# Designing a minibinder against an HPt domain-containing protein

The target is an HPt domain-containing protein from Chitinophagaceae bacterium, and the binder is a 65-residue minibinder.

Target sequence: MNYRFSDHLDLAKLQEFYDGDPRLAVGVFDAFVMETVTALPELGNLYTSGDLAEFRRLVHKIKPGFLYVGLTSLYEKLSELEVRCGEVKQTSELSAHYAAVTTRLLVEVPWVENELGKLKELEAMAS

Starting binder, the first baseline: QISEEMRDTLLWLAEEYIKYRVGRSKNPEEAREERERLRKLLERLLRKDGGTDEDFEWVEYLLSQ

A model of the two together, with the target as the first chain:
């Protein structure tokens, strides 16, 4: 096995999911990047507009992908955010939690995008 | 028996992988190969989590969509 995932990602989870076979991961990482990039501006719009129900729905929708690309800690923070959406009356009550999530997204999503680039190079080398 | 959390994640994998990889395949052969790759992944996850025969039948249902 010549492929190694970045240490930025949860290597134990990636080993659990893909058993050291990066070809199983390519499509998952690709789908995550395409879904997440599209969803982030909308998540921000829903937060700002105060549409709590749709904000919660979108958090729920995107959350699983973070686990399968090895962003386990961020997945857990999104799970906590989803629970809190059911406990508050308006999105402004989530401001600190949402700010923490967006800060991590800015740092950690690029780690996955870089990994996808490496996975696509591997896929292109396969005959 | 898989947990509800695991069931939700398998649903996510099936839906998004089909949308962004299978649906964007250049031809039917490539789409079939992507579906087989997804099948291998989902079945691996079920085996690791102790999936029952019912869980595997559910995965086959997802792949037929």

Every structure and every binding outcome below comes from computation, with interfaces modelled and then scored, and none has been measured.

## Y20H

Y20 sits on the binder's first helix. The Y20H substitution is likely a wash, and the baseline stays as it is. Y20 packs against target residues A31, M34 and E35. H20 keeps all three contacts and adds an H-bond to E35. Histidine is also aromatic and polar, which probably lets it stand in for tyrosine here.

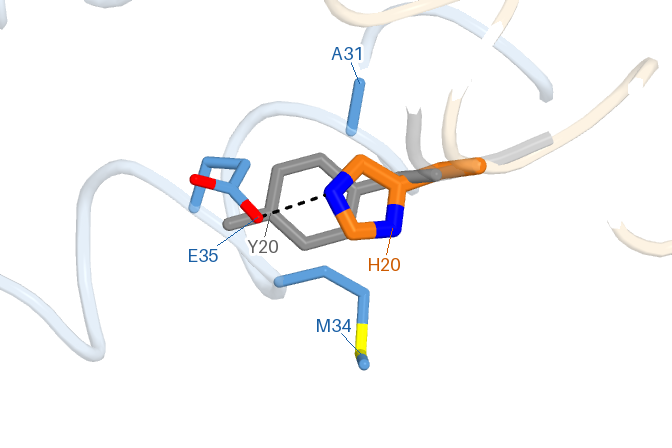
Y20H in close-up, with the old side chain in gray, the new one in orange and target residues A31, M34 and E35 in blue. Here and below, any dashes link polar atoms that lie close in one sampled model; the text goes by what most predictions agree on, which may be fewer bonds.

## R21I

With R21I, also on the first helix, the binder appears to bind the target much less tightly, so R21 is kept. R21 packs on target residues G27 and D30 and forms salt bridges with D30 and E123. I21 makes no steady contact with the target, and the neighboring Y20 shifts its packing from A31 and M34 towards D30. An uncharged side chain cannot pair with two acids, which probably accounts for much of the loss.

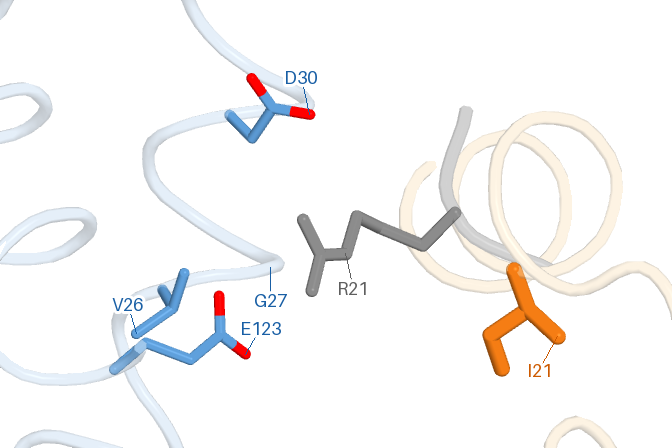
R21I beside target residues V26, G27, D30 and E123.

## R21Y

The R21Y variant will, by prediction, lose a great deal of affinity for the target, and the baseline is unchanged. The salt bridges to D30 and E123 go with the arginine, and the model does not place Y21 reliably. Tyrosine is large and can form H-bonds, but it carries no positive charge to offer the two acids, a likely reason for the drop.

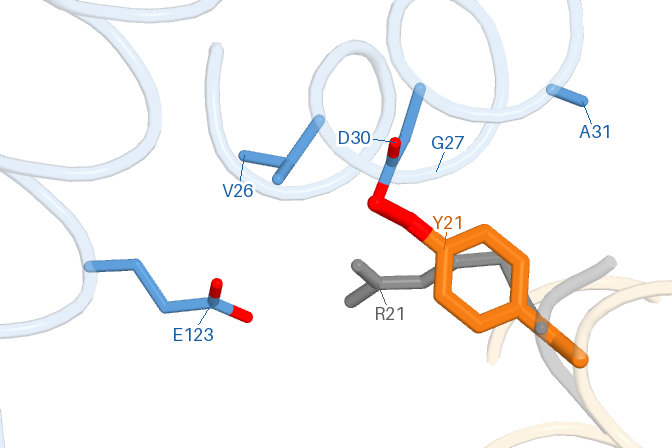
R21Y beside target residues V26, G27, D30, A31 and E123.

## R21E

The R21E substitution is likely a large setback, and it is not carried forward. It puts a negative charge where the baseline has a positive one, facing the target's D30 and E123. Like charges repel, so the new side chain probably works against this patch. Its modelled position is uncertain, so no replacement contact can be described.

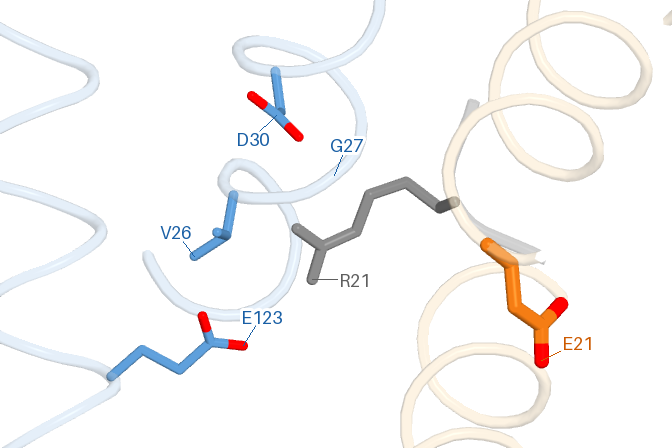
R21E beside target residues V26, G27, D30 and E123.

## Y17K

With Y17K, the binder appears to bind the target far less tightly, and Y17 stays in the baseline. One helical turn before Y20, Y17 packs on target residues G27 and V28. K17 has no dependable modelled placement. Lysine lacks the aromatic ring and brings a charge to a spot where the contacts are nonpolar, which probably explains the loss.

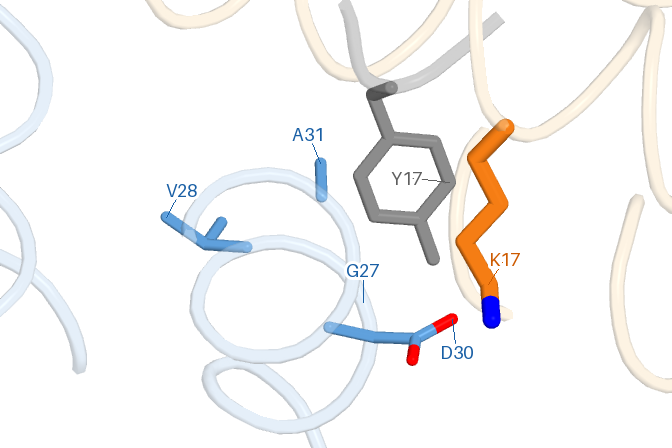
Y17K beside target residues G27, V28, D30 and A31.

## L13K

The L13K variant will, by prediction, lose much of its affinity for the target, so the baseline keeps L13. This first-helix leucine packs against the target's V28 and Y68. The model cannot settle on a position for K13. As at position 17, a charged group replaces a side chain that makes nonpolar contacts, and burying that charge is probably costly.

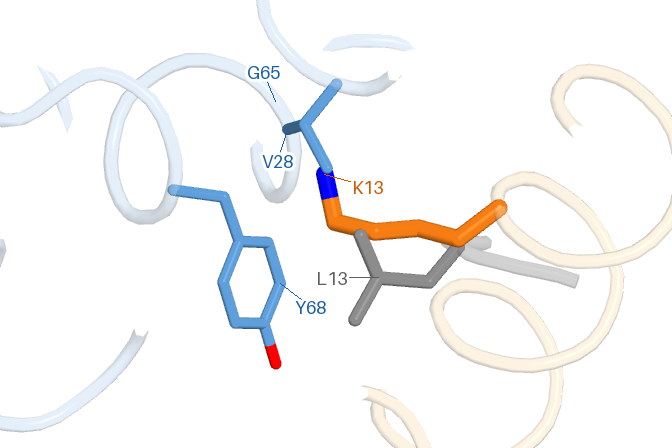
L13K beside target residues V28, G65 and Y68.

## T9I

The T9I substitution is likely a setback, and T9 remains. T9 lies near the start of the first helix, where it packs on the target's P64 and Y68 and H-bonds to Y68. I9 keeps the packing but loses the H-bond. Isoleucine has no polar group in its side chain, so the missing H-bond is the likeliest reason.

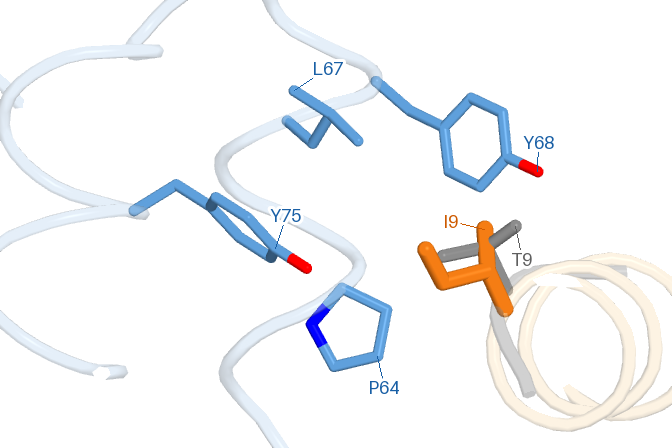
T9I beside target residues P64, L67, Y68 and Y75.

## T9Q

With T9Q, the binder appears to bind the target more tightly, and Q9 is carried forward into a new baseline. The side chain still packs on the target's Y68 but no longer on P64, and its H-bond now goes to Y75 instead of Y68. Glutamine is longer than threonine and still polar, which may help it reach this second tyrosine.

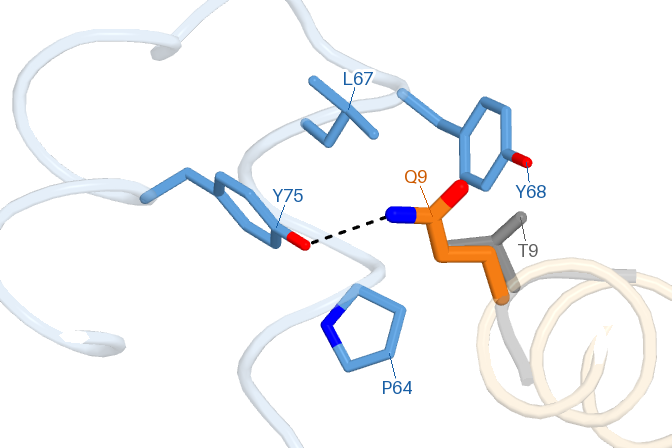
T9Q beside target residues P64, L67, Y68 and Y75.

## E5H

The E5H variant will, by prediction, lose a great deal of affinity for the target, so E5 stays. E5, one turn before Q9, H-bonds to the target's Y75, and H5 does the same. Elsewhere, the binder's W12 stops packing on the target's Y68. These contacts do not fully explain so large a drop. Glutamate's negative charge is gone, but whether that matters here is unclear.

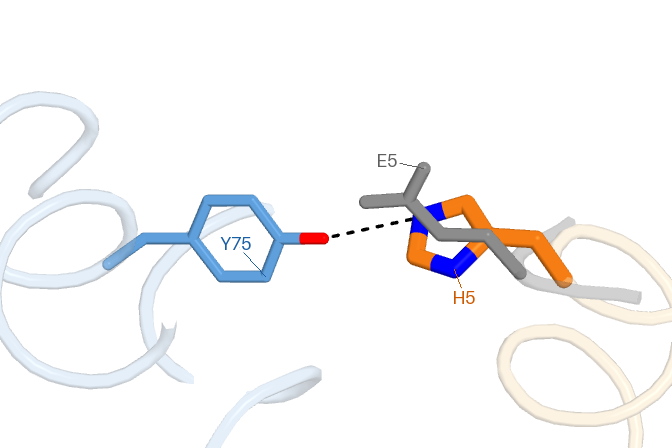
E5H beside target residue Y75.

## Y20F

The Y20F substitution is likely a setback, and the baseline keeps Y20. In this baseline, Y20 packs on the target's A31, M34 and E35 and also H-bonds to E35. F20 retains all the packing but not the H-bond. Phenylalanine is tyrosine without its hydroxyl, so the change points to the H-bond as the likely source of the loss. That fits the earlier Y20H mutant, whose histidine can still H-bond to E35.

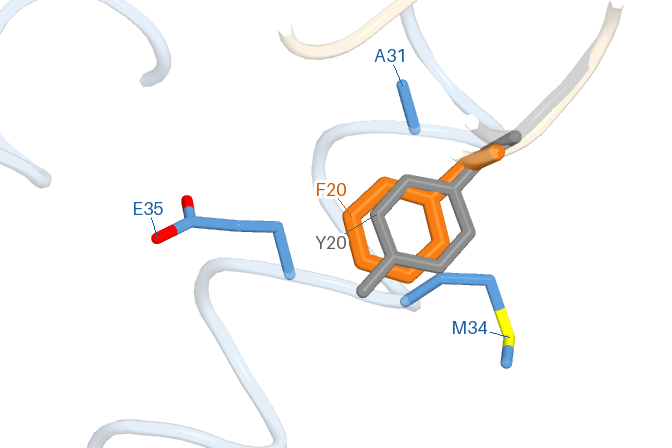
Y20F beside target residues A31, M34 and E35.

## L13G

With L13G, the binder appears to bind the target far less tightly, and L13 is retained. The packing on the target's V28 and Y68 disappears from the model, which gives no reliable contacts for G13. Glycine has no side chain to fill the space. It also tends to loosen helices, so the loss may not come from the interface alone.

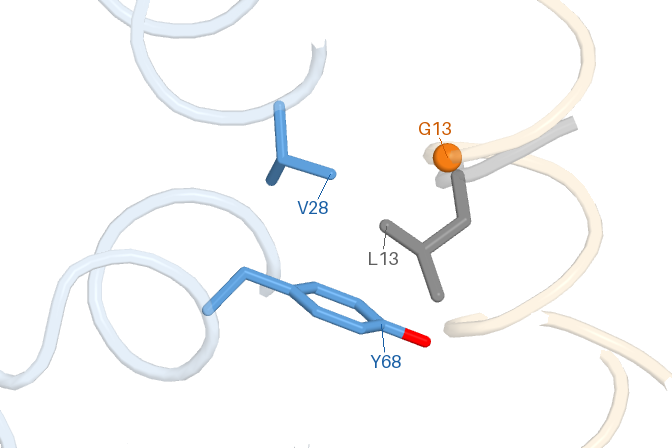
L13G beside target residues V28 and Y68.

## K48Q

The K48Q variant will, by prediction, keep the affinity of the baseline, which does not change. K48 is on the binder's second helix and packs on the target's E16. Q48 instead H-bonds to the backbone of E16, while the binder's Q9 gains an H-bond to the target's Y68. Losing a positive charge near an acid may offset the new H-bonds.

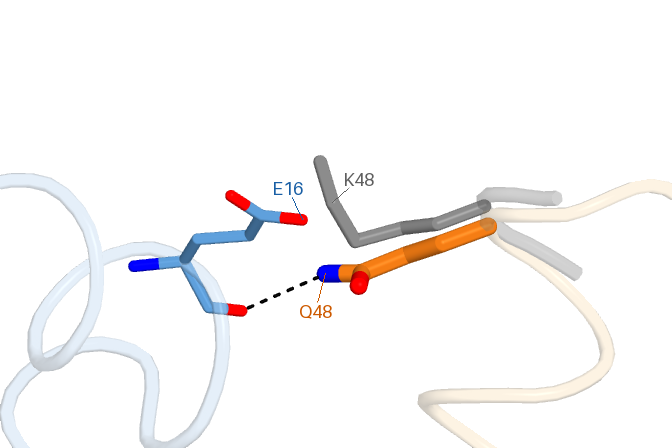
K48Q beside target residue E16.

## L13I

The L13I substitution is likely an improvement, and I13 joins Q9 in the baseline. The contacts give a mixed account. I13 still packs on the target's Y68 but not on V28, and W12 loses its packing on Y68, while Q9 gains an H-bond to Y68. Isoleucine is as nonpolar as leucine but differently shaped, and it may suit this spot better, though the contacts alone do not show why.

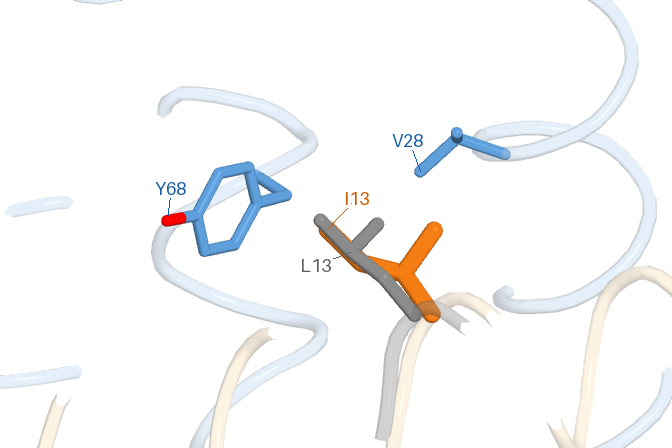
L13I beside target residues V28 and Y68.

## R44K

With R44K, the binder appears to bind the target just as tightly, and R44 stays. On the second helix, R44 forms a salt bridge with the target's D19, packs on it, and H-bonds to the backbone of E16 and F17. K44 reproduces every one of these contacts, and K48 gains an H-bond to the backbone of E16. Both side chains are long and positively charged, which probably makes them interchangeable here.

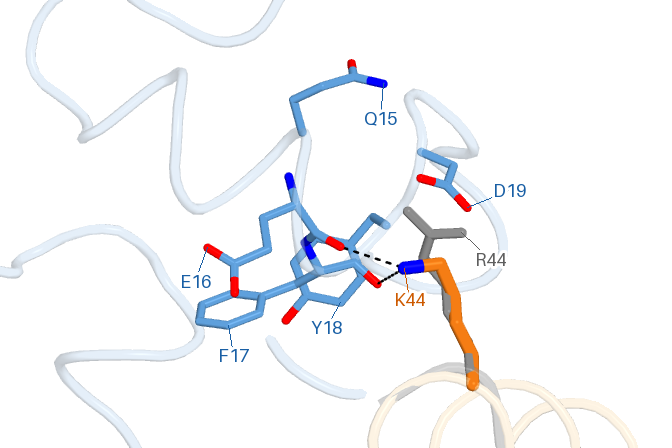
R44K beside target residues Q15, E16, F17, Y18 and D19.

## R37I

The R37I variant will, by prediction, gain affinity for the target, and I37 enters the baseline alongside Q9 and I13. R37, on the second helix, makes only marginal contact with the target's R23 and L24. I37 packs properly on L24. A nonpolar side chain suits a leucine, and removing a positive charge from near the target's R23 probably helps too.

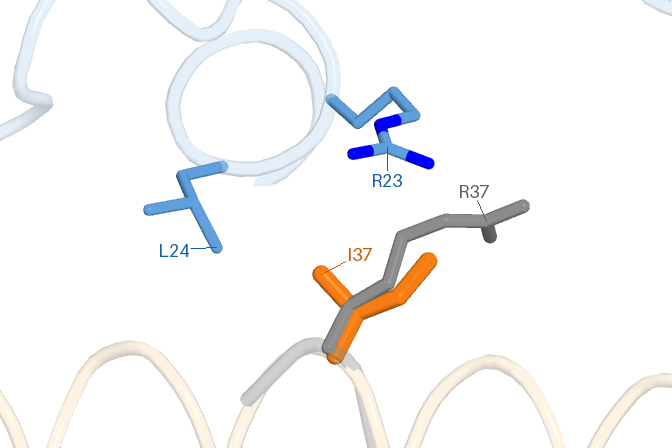
R37I beside target residues R23 and L24.

## Q9E

The Q9E substitution is likely a wash, and Q9 stays. In the current baseline, Q9 packs on the target's Y68 and H-bonds to both Y68 and Y75. E9 keeps the contacts with Y68 but loses the H-bond to Y75. Glutamate is close to glutamine in size and still polar, which may be why the lost H-bond costs so little.

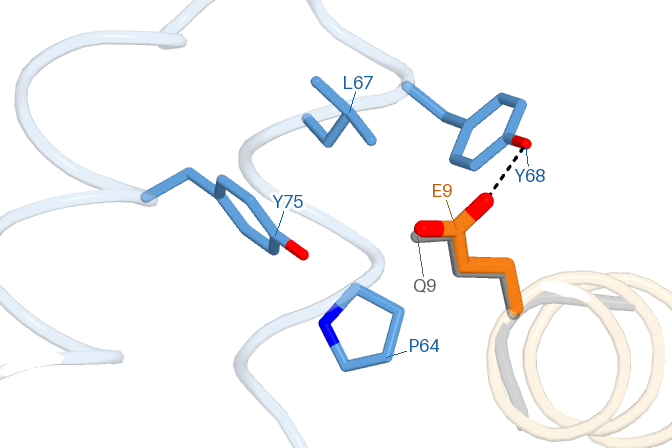
Q9E beside target residues P64, L67, Y68 and Y75.

## R21N

With R21N, the binder appears to bind the target less tightly, so R21 is kept again. N21 packs on the target's G27 and H-bonds to its backbone, but both salt bridges from position 21 are gone. The binder's R24 picks up a salt bridge with D30, leaving E123 without its former partner. That partial compensation may be why the loss is smaller than with the other substitutions at this position.

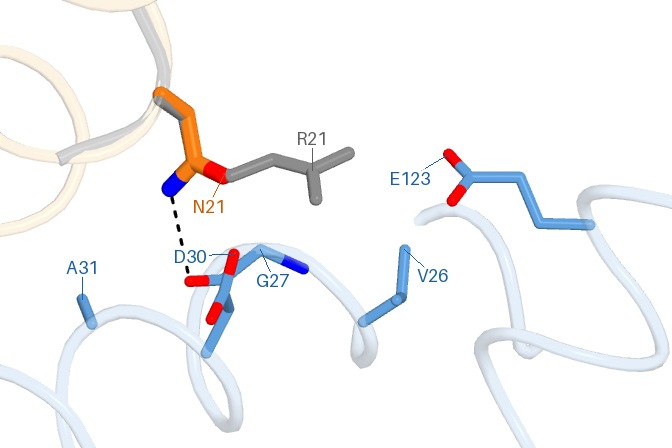
R21N beside target residues V26, G27, D30, A31 and E123.

## M6L

The M6L variant will, by prediction, keep the affinity of the baseline, and M6 stays. M6, on the first helix, only grazes the target's Y68, and L6 does no more. Exchanging one nonpolar side chain for another at the edge of the contact probably changes little.

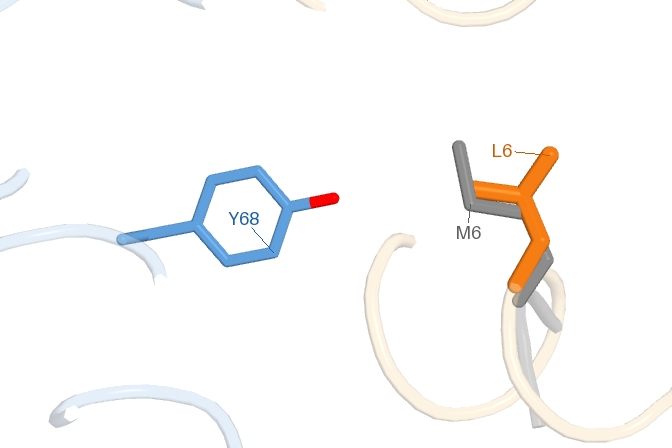
M6L beside target residue Y68.

## The final design

The best design carries T9Q/L13I/R37I and is predicted to bind far better than the starting binder.

Final binder: QISEEMRDQLLWIAEEYIKYRVGRSKNPEEAREEREILRKLLERLLRKDGGTDEDFEWVEYLLSQ

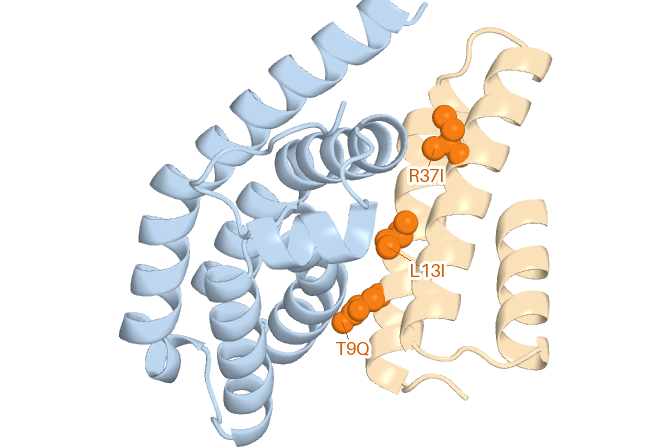
The whole final complex, with the target in pale blue, the binder in pale orange and the side chains that differ from the start as orange spheres.

## What this target wants from a binder

The predictions favor a first helix that matches a mixed surface. Position 21 calls for arginine, facing the target's D30 and E123; nonpolar, aromatic, acidic and small polar replacements all fare worse. Position 20 favors an aromatic side chain that can also H-bond to E35, so tyrosine or histidine serves, while phenylalanine falls short.

Position 13 wants a branched nonpolar side chain against Y68, with isoleucine ahead of leucine; lysine and glycine are to be avoided. Position 17 favors tyrosine over lysine, the only alternative tried. Near the target's Y68 and Y75, position 9 favors a longer polar side chain, glutamine or glutamate, over threonine or isoleucine. E5 is best left alone, though the reason remains open.

On the second helix, position 44 needs a long, positively charged side chain for D19, and position 37 favors isoleucine against L24. Positions 48 and 6 tolerate the single changes tried. Overall, the predictions favor positive charge facing the target's acids, nonpolar groups on its nonpolar patches, and H-bonding groups beside its tyrosines. They warn against placing lysine in nonpolar contacts or an acid opposite D30 and E123.